User: What is the target, and where does the binder sit on it? These are the sequences.

Target: MSQIPSVTIKPINWKETLPLRHKVLWPDKPVGFCLVDGDESAWHLGAYLDETMVGVASVFALGEQARLRKFAVDPEHQNKGIGSQMLTFIINALRQQGTVSTFWCDARESASAVYQRVGMKKYGERFFKGDIPYFKMSMSIK

Starting nanobody: QVQLQESGGGLVQPGGSLRLSCAASGTIRLSLNVGWYRQAPGKERELVASIFVQDYAEYAESVEGRFTISRDNVKNTLYLQMNSLKPEDTAMYYCRDNAYGSWGQGTQVTVSS

The two are predicted to dock like this:
Amino acid sequence: MSQIPSVTIKPINWKETLPLRHKVLWPDKPVGFCLVDGDESAWHLGAYLDETMVGVASVFALGEQARLRKFAVDPEHQNKGIGSQMLTFIINALRQQGTVSTFWCDARESASAVYQRVGMKKYGERFFKGDIPYFKMSMSIK
Amino acid sequence: QVQLQESGGGLVQPGGSLRLSCAASGTIRLSLNVGWYRQAPGKERELVASIFVQDYAEYAESVEGRFTISRDNVKNTLYLQMNSLKPEDTAMYYCRDNAYGSWGQGTQVTVSS
């Protein structure tokens, strides 16, 4: 309990997501590969230890659904509860707002535990992006 | 199915203020993600401000500190308070519900001395 670092989670501009998206998700591609259609109107969050951004997440709205995309925690800071803190922050904000029924993402199978810990469940069939297995994961927002 | 109607535009002198409203009707409430866009003559439509969830607003750099986006979920209405208006703010202003891709018809704002 006392060993979990305290992070500051705050909204950021979409351009500020790009360094960590690139470093963590697509290090061998140009930075432009990390862009997502709709970035300029989506909700972007950075997680900070002191002045260092160590995590990013982006939330997109479609109807009554909110989709998490490009969720990444710097490998040097993983397994410190940062991912869970970011997901919990997002889920609480969506509940407070009151117009979202479902929060979902495409989750790597290997990362399923962090999503399950915050109450998301797998649904549908396993699928692949390249050679990496994925499941869709979702939860009801109330 | 969201039908959006903007109002509150008009002619105003530099330094003045206007408050735009966007009323949503039909069977669907304003979504999680709504915003204001503008288009000046000969320019592409650009984001002015958007609001996601209750307290997370994003603003174009050119309007930050002068404009405030807000929403009233009881009235199902989105607002844009525009202060310290400049001639460069002259444009047609559009409301958009980004979760449904729905646009309003627009309201003209003209800032002229």
């Amino acid at each position: 309990m006392s060993q979990i670092p305290s992070v500051t989670i705050k909204p950021i501009n979409w351009k500020e997501t790009l360094p960590l998206r690139h470093k963590v998700l697509w290090p061998d591609k140009p930075v432009g590969f990390c862009l997502v259609d709709g970035d300029e109107s989506a909700w972007h969050l950075g997680a900070y230890l002191d002045e260092t951004m160590v995590g990013v997440a982006s939330v997109f709205a479609l109807g009554e659904q909110a989709r998490l995309r490009k969720f990444a925690v710097d490998p040097e800071h993983q397994n410190k509860g940062i991912g869970s803190q970011m997901l919990t922050f997002i889920i609480n904000a969506l509940r407070q707002q009151g117009t979202v029924s479902t929060f979902w993402c495409d989750a790597r199978e290997s990362a399923s535990a962090v999503y399950q810990r915050v109450g998301m469940k797998k649904y549908g069939e396993r699928f692949f992006k390249g050679d990496i297995p994925y499941f869709k994961m979702s939860m009801s927002i109330k | 199915q969201v039908q959006l109607q903007e109002s509150g535009g008009g002619l105003v002198q530099p330094g003045g203020s206007l408050r735009l409203s966007c009323a949503a009707s039909g069977t669907i409430r304003l979504s999680l993600n709504v915003g204001w866009y503008r288009q000046a003559p000969g320019k592409e439509r650009e984001l002015v401000a958007s609001i996601f969830v209750q307290d997370y607003a994003e603003y174009a750099e050119s309007v930050e500190g002068r404009f405030t986006i807000s929403r009233d979920n009881v009235k199902n209405t989105l607002y844009l308070q525009m202060n310290s208006l400049k001639p460069e703010d002259t444009a047609m202003y559009y409301c958009r519900d980004n979760a449904y891709g729905s646009w309003g018809q627009g309201t003209q704002v003209t800032v002229s001395s």

Reply: The target is a GNAT family acetyltransferase from Gammaproteobacteria. The site spans strands carrying P11, W43 and V59 to L62, a helical stretch including F89, A93 and Q97, and loops including N13, S41, G63 and T99. Numbering is sequential along each chain, with no antibody scheme. All structures and binding effects here come from computation, not from measurement.

User: What does the first round, A99G in the binder's CDR3, do?

Reply: It is predicted to strengthen binding, so this variant becomes the working design. Alanine rests against target A61, L62 and G63. Glycine gives up that packing but keeps the backbone-to-backbone hydrogen bond with G63, suggesting that the main chain matters most here.

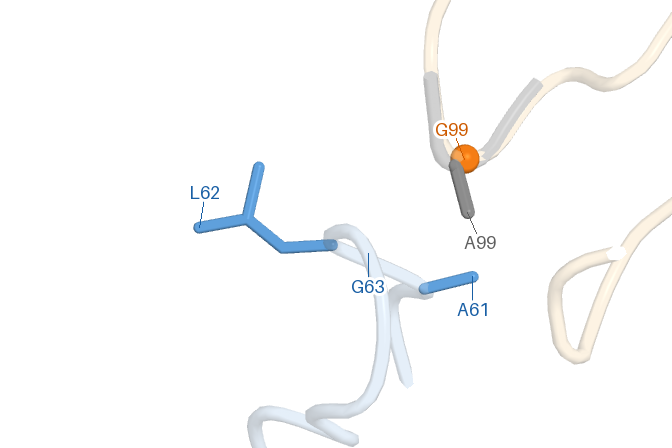
A99G beside target A61, L62 and G63, with the old side chain gray, the new residue orange and target residues blue. Each close-up shows one of several predicted models, with close polar atoms joined by dashes; the description keeps to bonds found in a majority of the models.

User: What about N98Y, next door?

Reply: It is a far poorer predicted binder, so N98 stays. Asparagine only grazes target S41, and the tyrosine variant cannot be placed reliably. The ring may be too bulky, but no contacts confirm that.

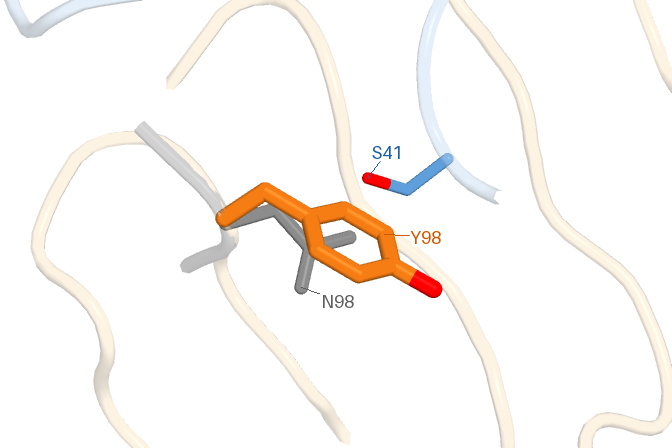
N98Y near target S41.

User: How do S31D in CDR1 and Y56R in CDR2 fare together?

Reply: The pair is predicted to weaken binding greatly and is dropped. S31 lightly brushes target A61, G63 and T99, while Y56 lies against P11 and W43. The variant has no dependable structure. Either new charge, or the loss of the aromatic ring, could be responsible.

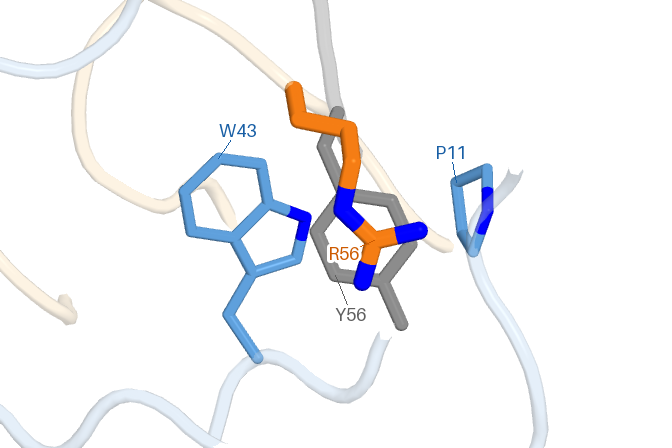
Y56R near target P11 and W43, with the variant laid onto the earlier design's pose.

User: And L30R in CDR1?

Reply: Predicted binding weakens sharply, and leucine stays. L30 makes only glancing contact with target T99, and the arginine variant has no clear binding position, so the contacts leave this loss unexplained.

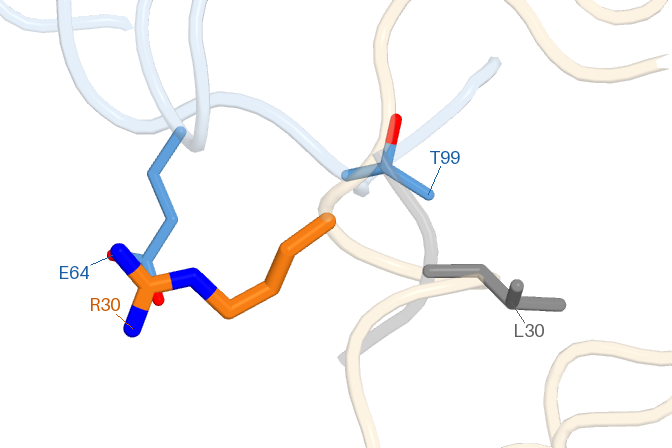
L30R near target E64 and T99, superimposed on the earlier design's pose.

User: What happens with L32I, in the same loop?

Reply: It gives a better predicted binder and joins the working design. Leucine lies against target L94, Q97 and V100; isoleucine keeps the latter two and trades L94 for A61. Its branching nearer the backbone may suit this largely nonpolar patch, although binder F52 loses its packing against target A42.

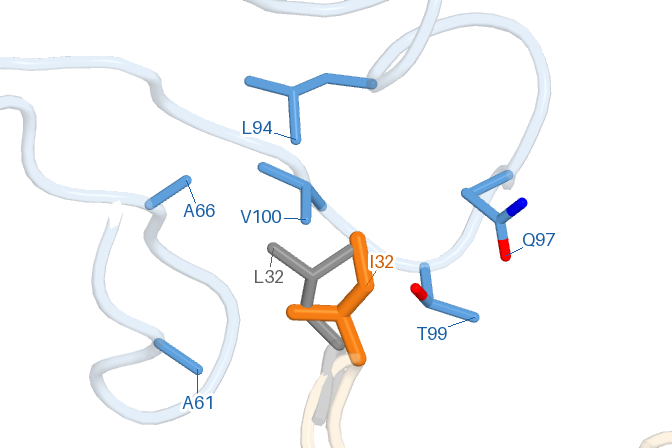
L32I among target A61, L94, Q97 and V100.

User: How about N33S in CDR1 with E58K in CDR2?

Reply: Predicted binding is essentially unchanged, so neither is adopted. In the working design, N33 only skims target S41, A42 and A61, and E58 skims I12 and N13. Serine hydrogen-bonds to the backbone of S41, and lysine to that of target E40. Binder F52 and N98 also settle against A42 and S41, respectively. These additions bring no net benefit, and the two substitutions' effects cannot be separated.

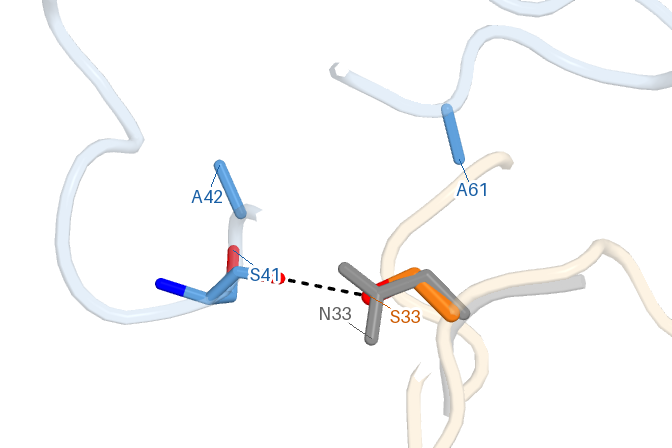
N33S beside target S41, A42 and A61.

User: What does S50G in CDR2 do?

Reply: It is predicted to weaken binding, so serine remains. S50 just reaches target S41, whereas glycine makes no consistent contact. Binder Y56 gains packing against target F89, but binder I32 loses A61. A more flexible backbone may let the loops shift.

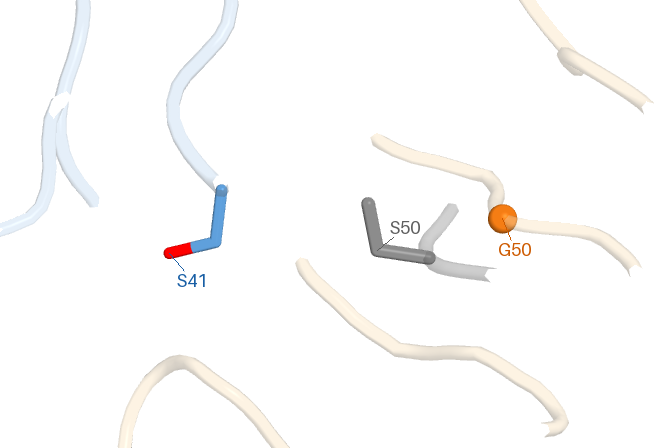
S50G near target S41.

User: And Q54L, also in CDR2?

Reply: This is a much poorer predicted binder and is set aside. Glutamine grazes target Q97, while leucine leans on A93 and Q96 of the helix. Meanwhile, binder F52 gains target A42 but loses F60 and A61, so reaching the helix may come at the expense of the fit against the strand.

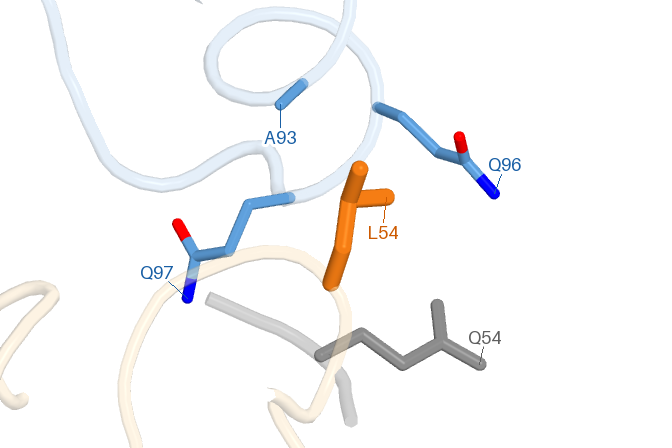
Q54L beside target A93, Q96 and Q97.

User: What about Q54D?

Reply: Aspartate is predicted to weaken binding greatly, and the working design keeps Q54. No trustworthy structure shows what replaces the light contact with target Q97. A short, charged side chain may be costly beside this partly nonpolar surface.

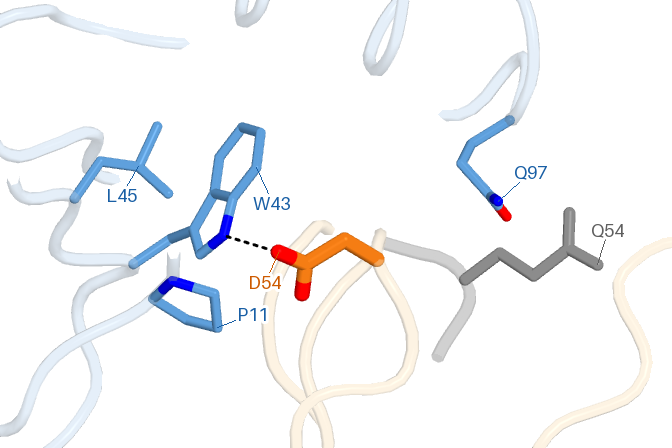
Q54D with target P11, W43, L45 and Q97.

User: What if V53P and Q54L are made together in CDR2?

Reply: Together they are predicted to strengthen binding, and both are carried forward. Proline keeps valine's contacts with target W43 and Q97, and leucine now lies against F89 and A93. Binder F52 moves from target V59, F60 and A61 to S41 and A42, and binder N98 gains packing against S41.

Since Q54L alone fares badly, leucine's effect depends on its neighbour. Proline restricts the backbone and may steer leucine toward the nonpolar F89, though its effect alone is unknown.

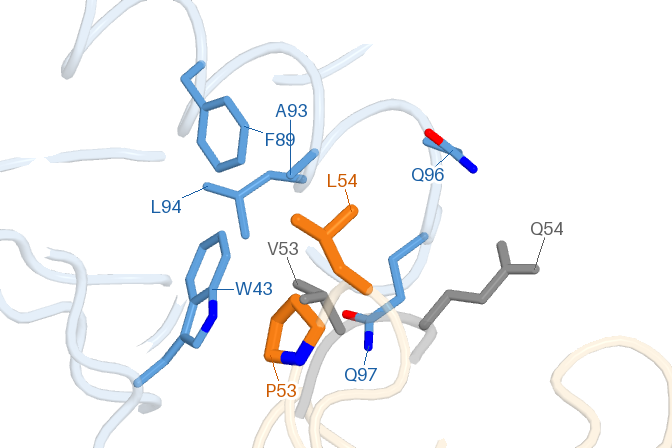
V53P and Q54L beside target W43, F89, A93 and Q97.

User: How does N33S fare alone on this working design?

Reply: The variant is a better predicted binder, and serine is kept. Both residues hydrogen-bond to the backbone of target S41, but asparagine also presses against that residue. Serine may supply the bond with less crowding, even though binder I32 loses its packing against target Q97. The earlier round with N33S included E58K and had a different CDR2, and either could account for the different result.

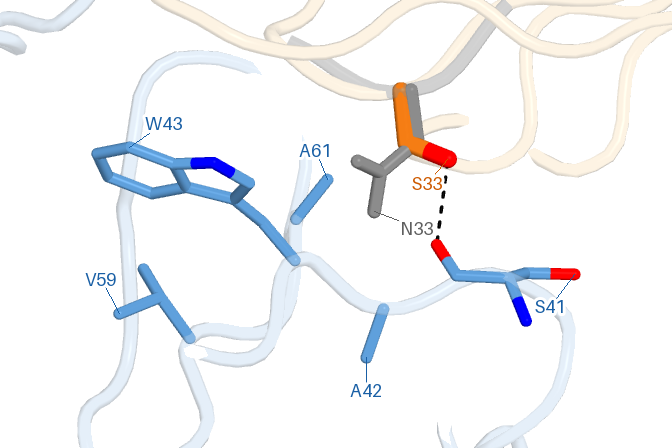
N33S with target S41, A42, W43, V59 and A61.

User: What does F52E in CDR2 do?

Reply: It weakens predicted binding severely and is discarded. Phenylalanine covers target S41, A42 and W43, while the glutamate variant cannot be positioned with confidence. A carboxylate is probably a poor replacement for a broad nonpolar ring here.

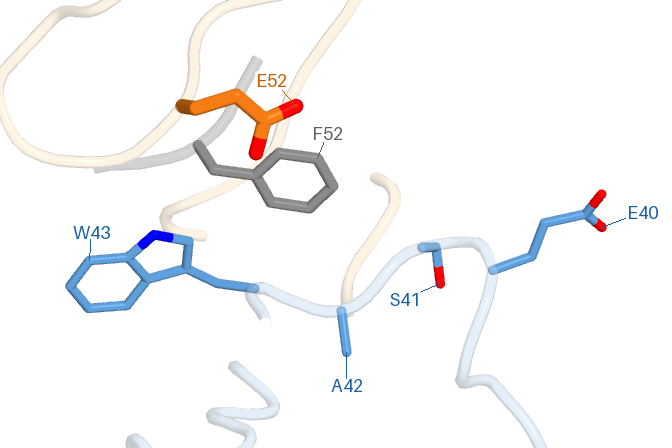
F52E near target E40, S41, A42 and W43.

User: And S31Y in CDR1?

Reply: The result is a far poorer predicted binder, so S31 stays. Serine sits just within reach of target A61, G63, Q97 and T99, and no reliable arrangement emerges with tyrosine. Light contact need not mean there is room for a large ring.

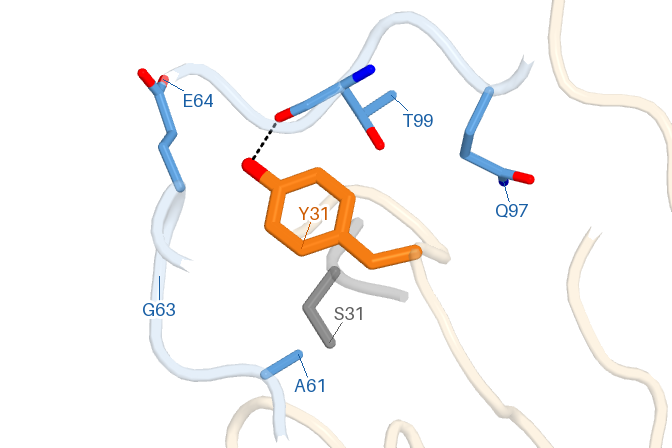
S31Y near target A61, G63, Q97 and T99.

User: How about F52G in CDR2?

Reply: It is predicted to weaken binding greatly, and F52 is retained. Glycine loses the packing against target S41, A42 and W43 and merely brushes Q97. Binder I32 gains target Q97 and V100, which does not compensate. Together with F52E, this suggests that the ring's packing is important.

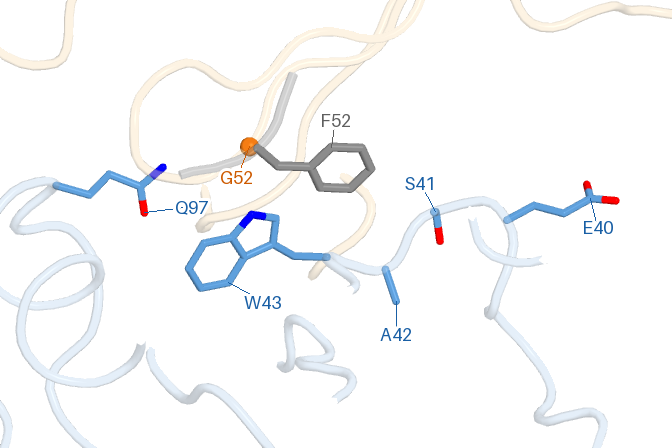
F52G with target S41, A42, W43 and Q97.

User: What happens with I32Y in CDR1?

Reply: Tyrosine makes a poorer predicted binder, so isoleucine stays. I32 rests on target A61. Tyrosine reaches V59, F60, A61, A66, L94, Q97 and V100, and hydrogen-bonds to the backbone of V59, F60 and A61. However, binder E58 loses its hydrogen bond to target N13, and framework N73 loses its packing against target T99. Accommodating the ring may displace the nanobody elsewhere.

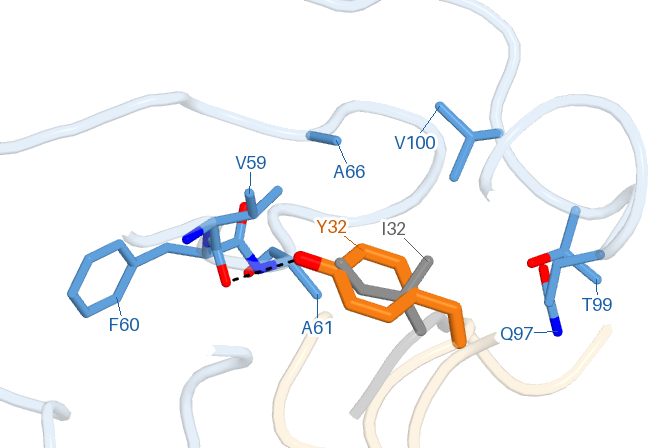
I32Y among target V59, F60, A61, A66, Q97 and V100.

User: And G99L in CDR3?

Reply: Predicted binding is much weaker, and glycine remains. G99 makes the backbone hydrogen bond to target G63, while the leucine variant has no convincing placement. With glycine also preferred to alanine, this close approach probably leaves little room for a side chain.

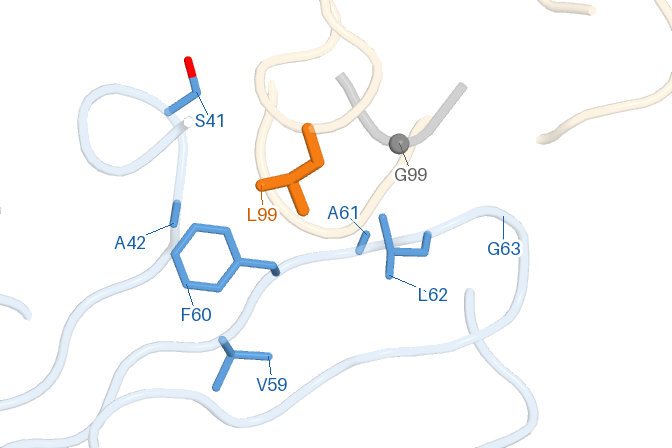
G99L near target A61, L62 and G63.

User: What does Y56W in CDR2 do?

Reply: Predicted binding stays about level, so tyrosine is kept. Tryptophan preserves the contact with target P11 and adds I12, but binder E58 loses its hydrogen bond to target N13. The gain and loss may cancel.

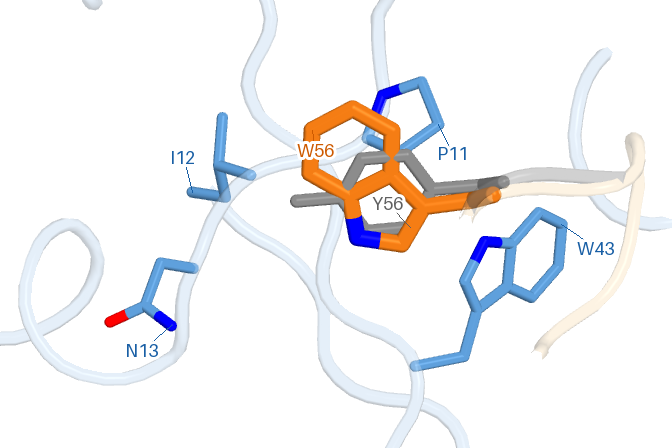
Y56W beside target P11, I12, N13 and W43.

User: Which design is best overall?

Reply: The one carrying L32I, N33S, V53P, Q54L and A99G. It is a far better predicted binder than the starting nanobody, and its interface is modelled with confidence.

Final design: QVQLQESGGGLVQPGGSLRLSCAASGTIRLSISVGWYRQAPGKERELVASIFPLDYAEYAESVEGRFTISRDNVKNTLYLQMNSLKPEDTAMYYCRDNGYGSWGQGTQVTVSS

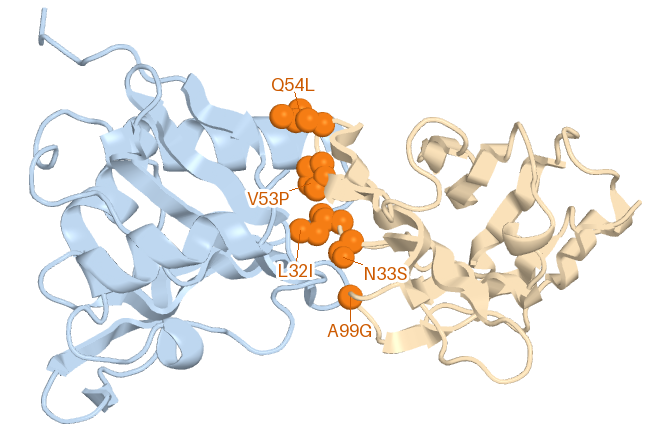
The whole final complex, with the target pale blue, the binder pale orange and side chains that differ from the start as orange spheres.

User: What does this target want from a binder?

Reply: The predictions favor a nonpolar CDR2 surface: F52 against target S41, A42 and W43, with P53 against W43 and Q97 paired with L54 against F89 and A93. Either tyrosine or tryptophan at binder position 56 can cover target P11. In CDR1, they favor a medium-sized aliphatic residue, I32, against target A61.

Hydrogen bonds to the target's backbone surround this packing. Small residues are preferred at binder S33 and G99, which bond to S41 and G63. Binder R29 and N73 bond to target G98 and Q97 and both lie against T99, though neither is varied. Binder E58 bonds to target N13, while binder N98 and Y100 rest against S41 and G63.

The predictions disfavor tyrosine at binder positions 31, 32 and 98, bulk at 99, removing the ring at 52, glycine at 50, arginine at 30, aspartate at 54, and L54 without P53. Extra contacts at one position are no guarantee of stronger predicted binding, especially when others are lost across the interface.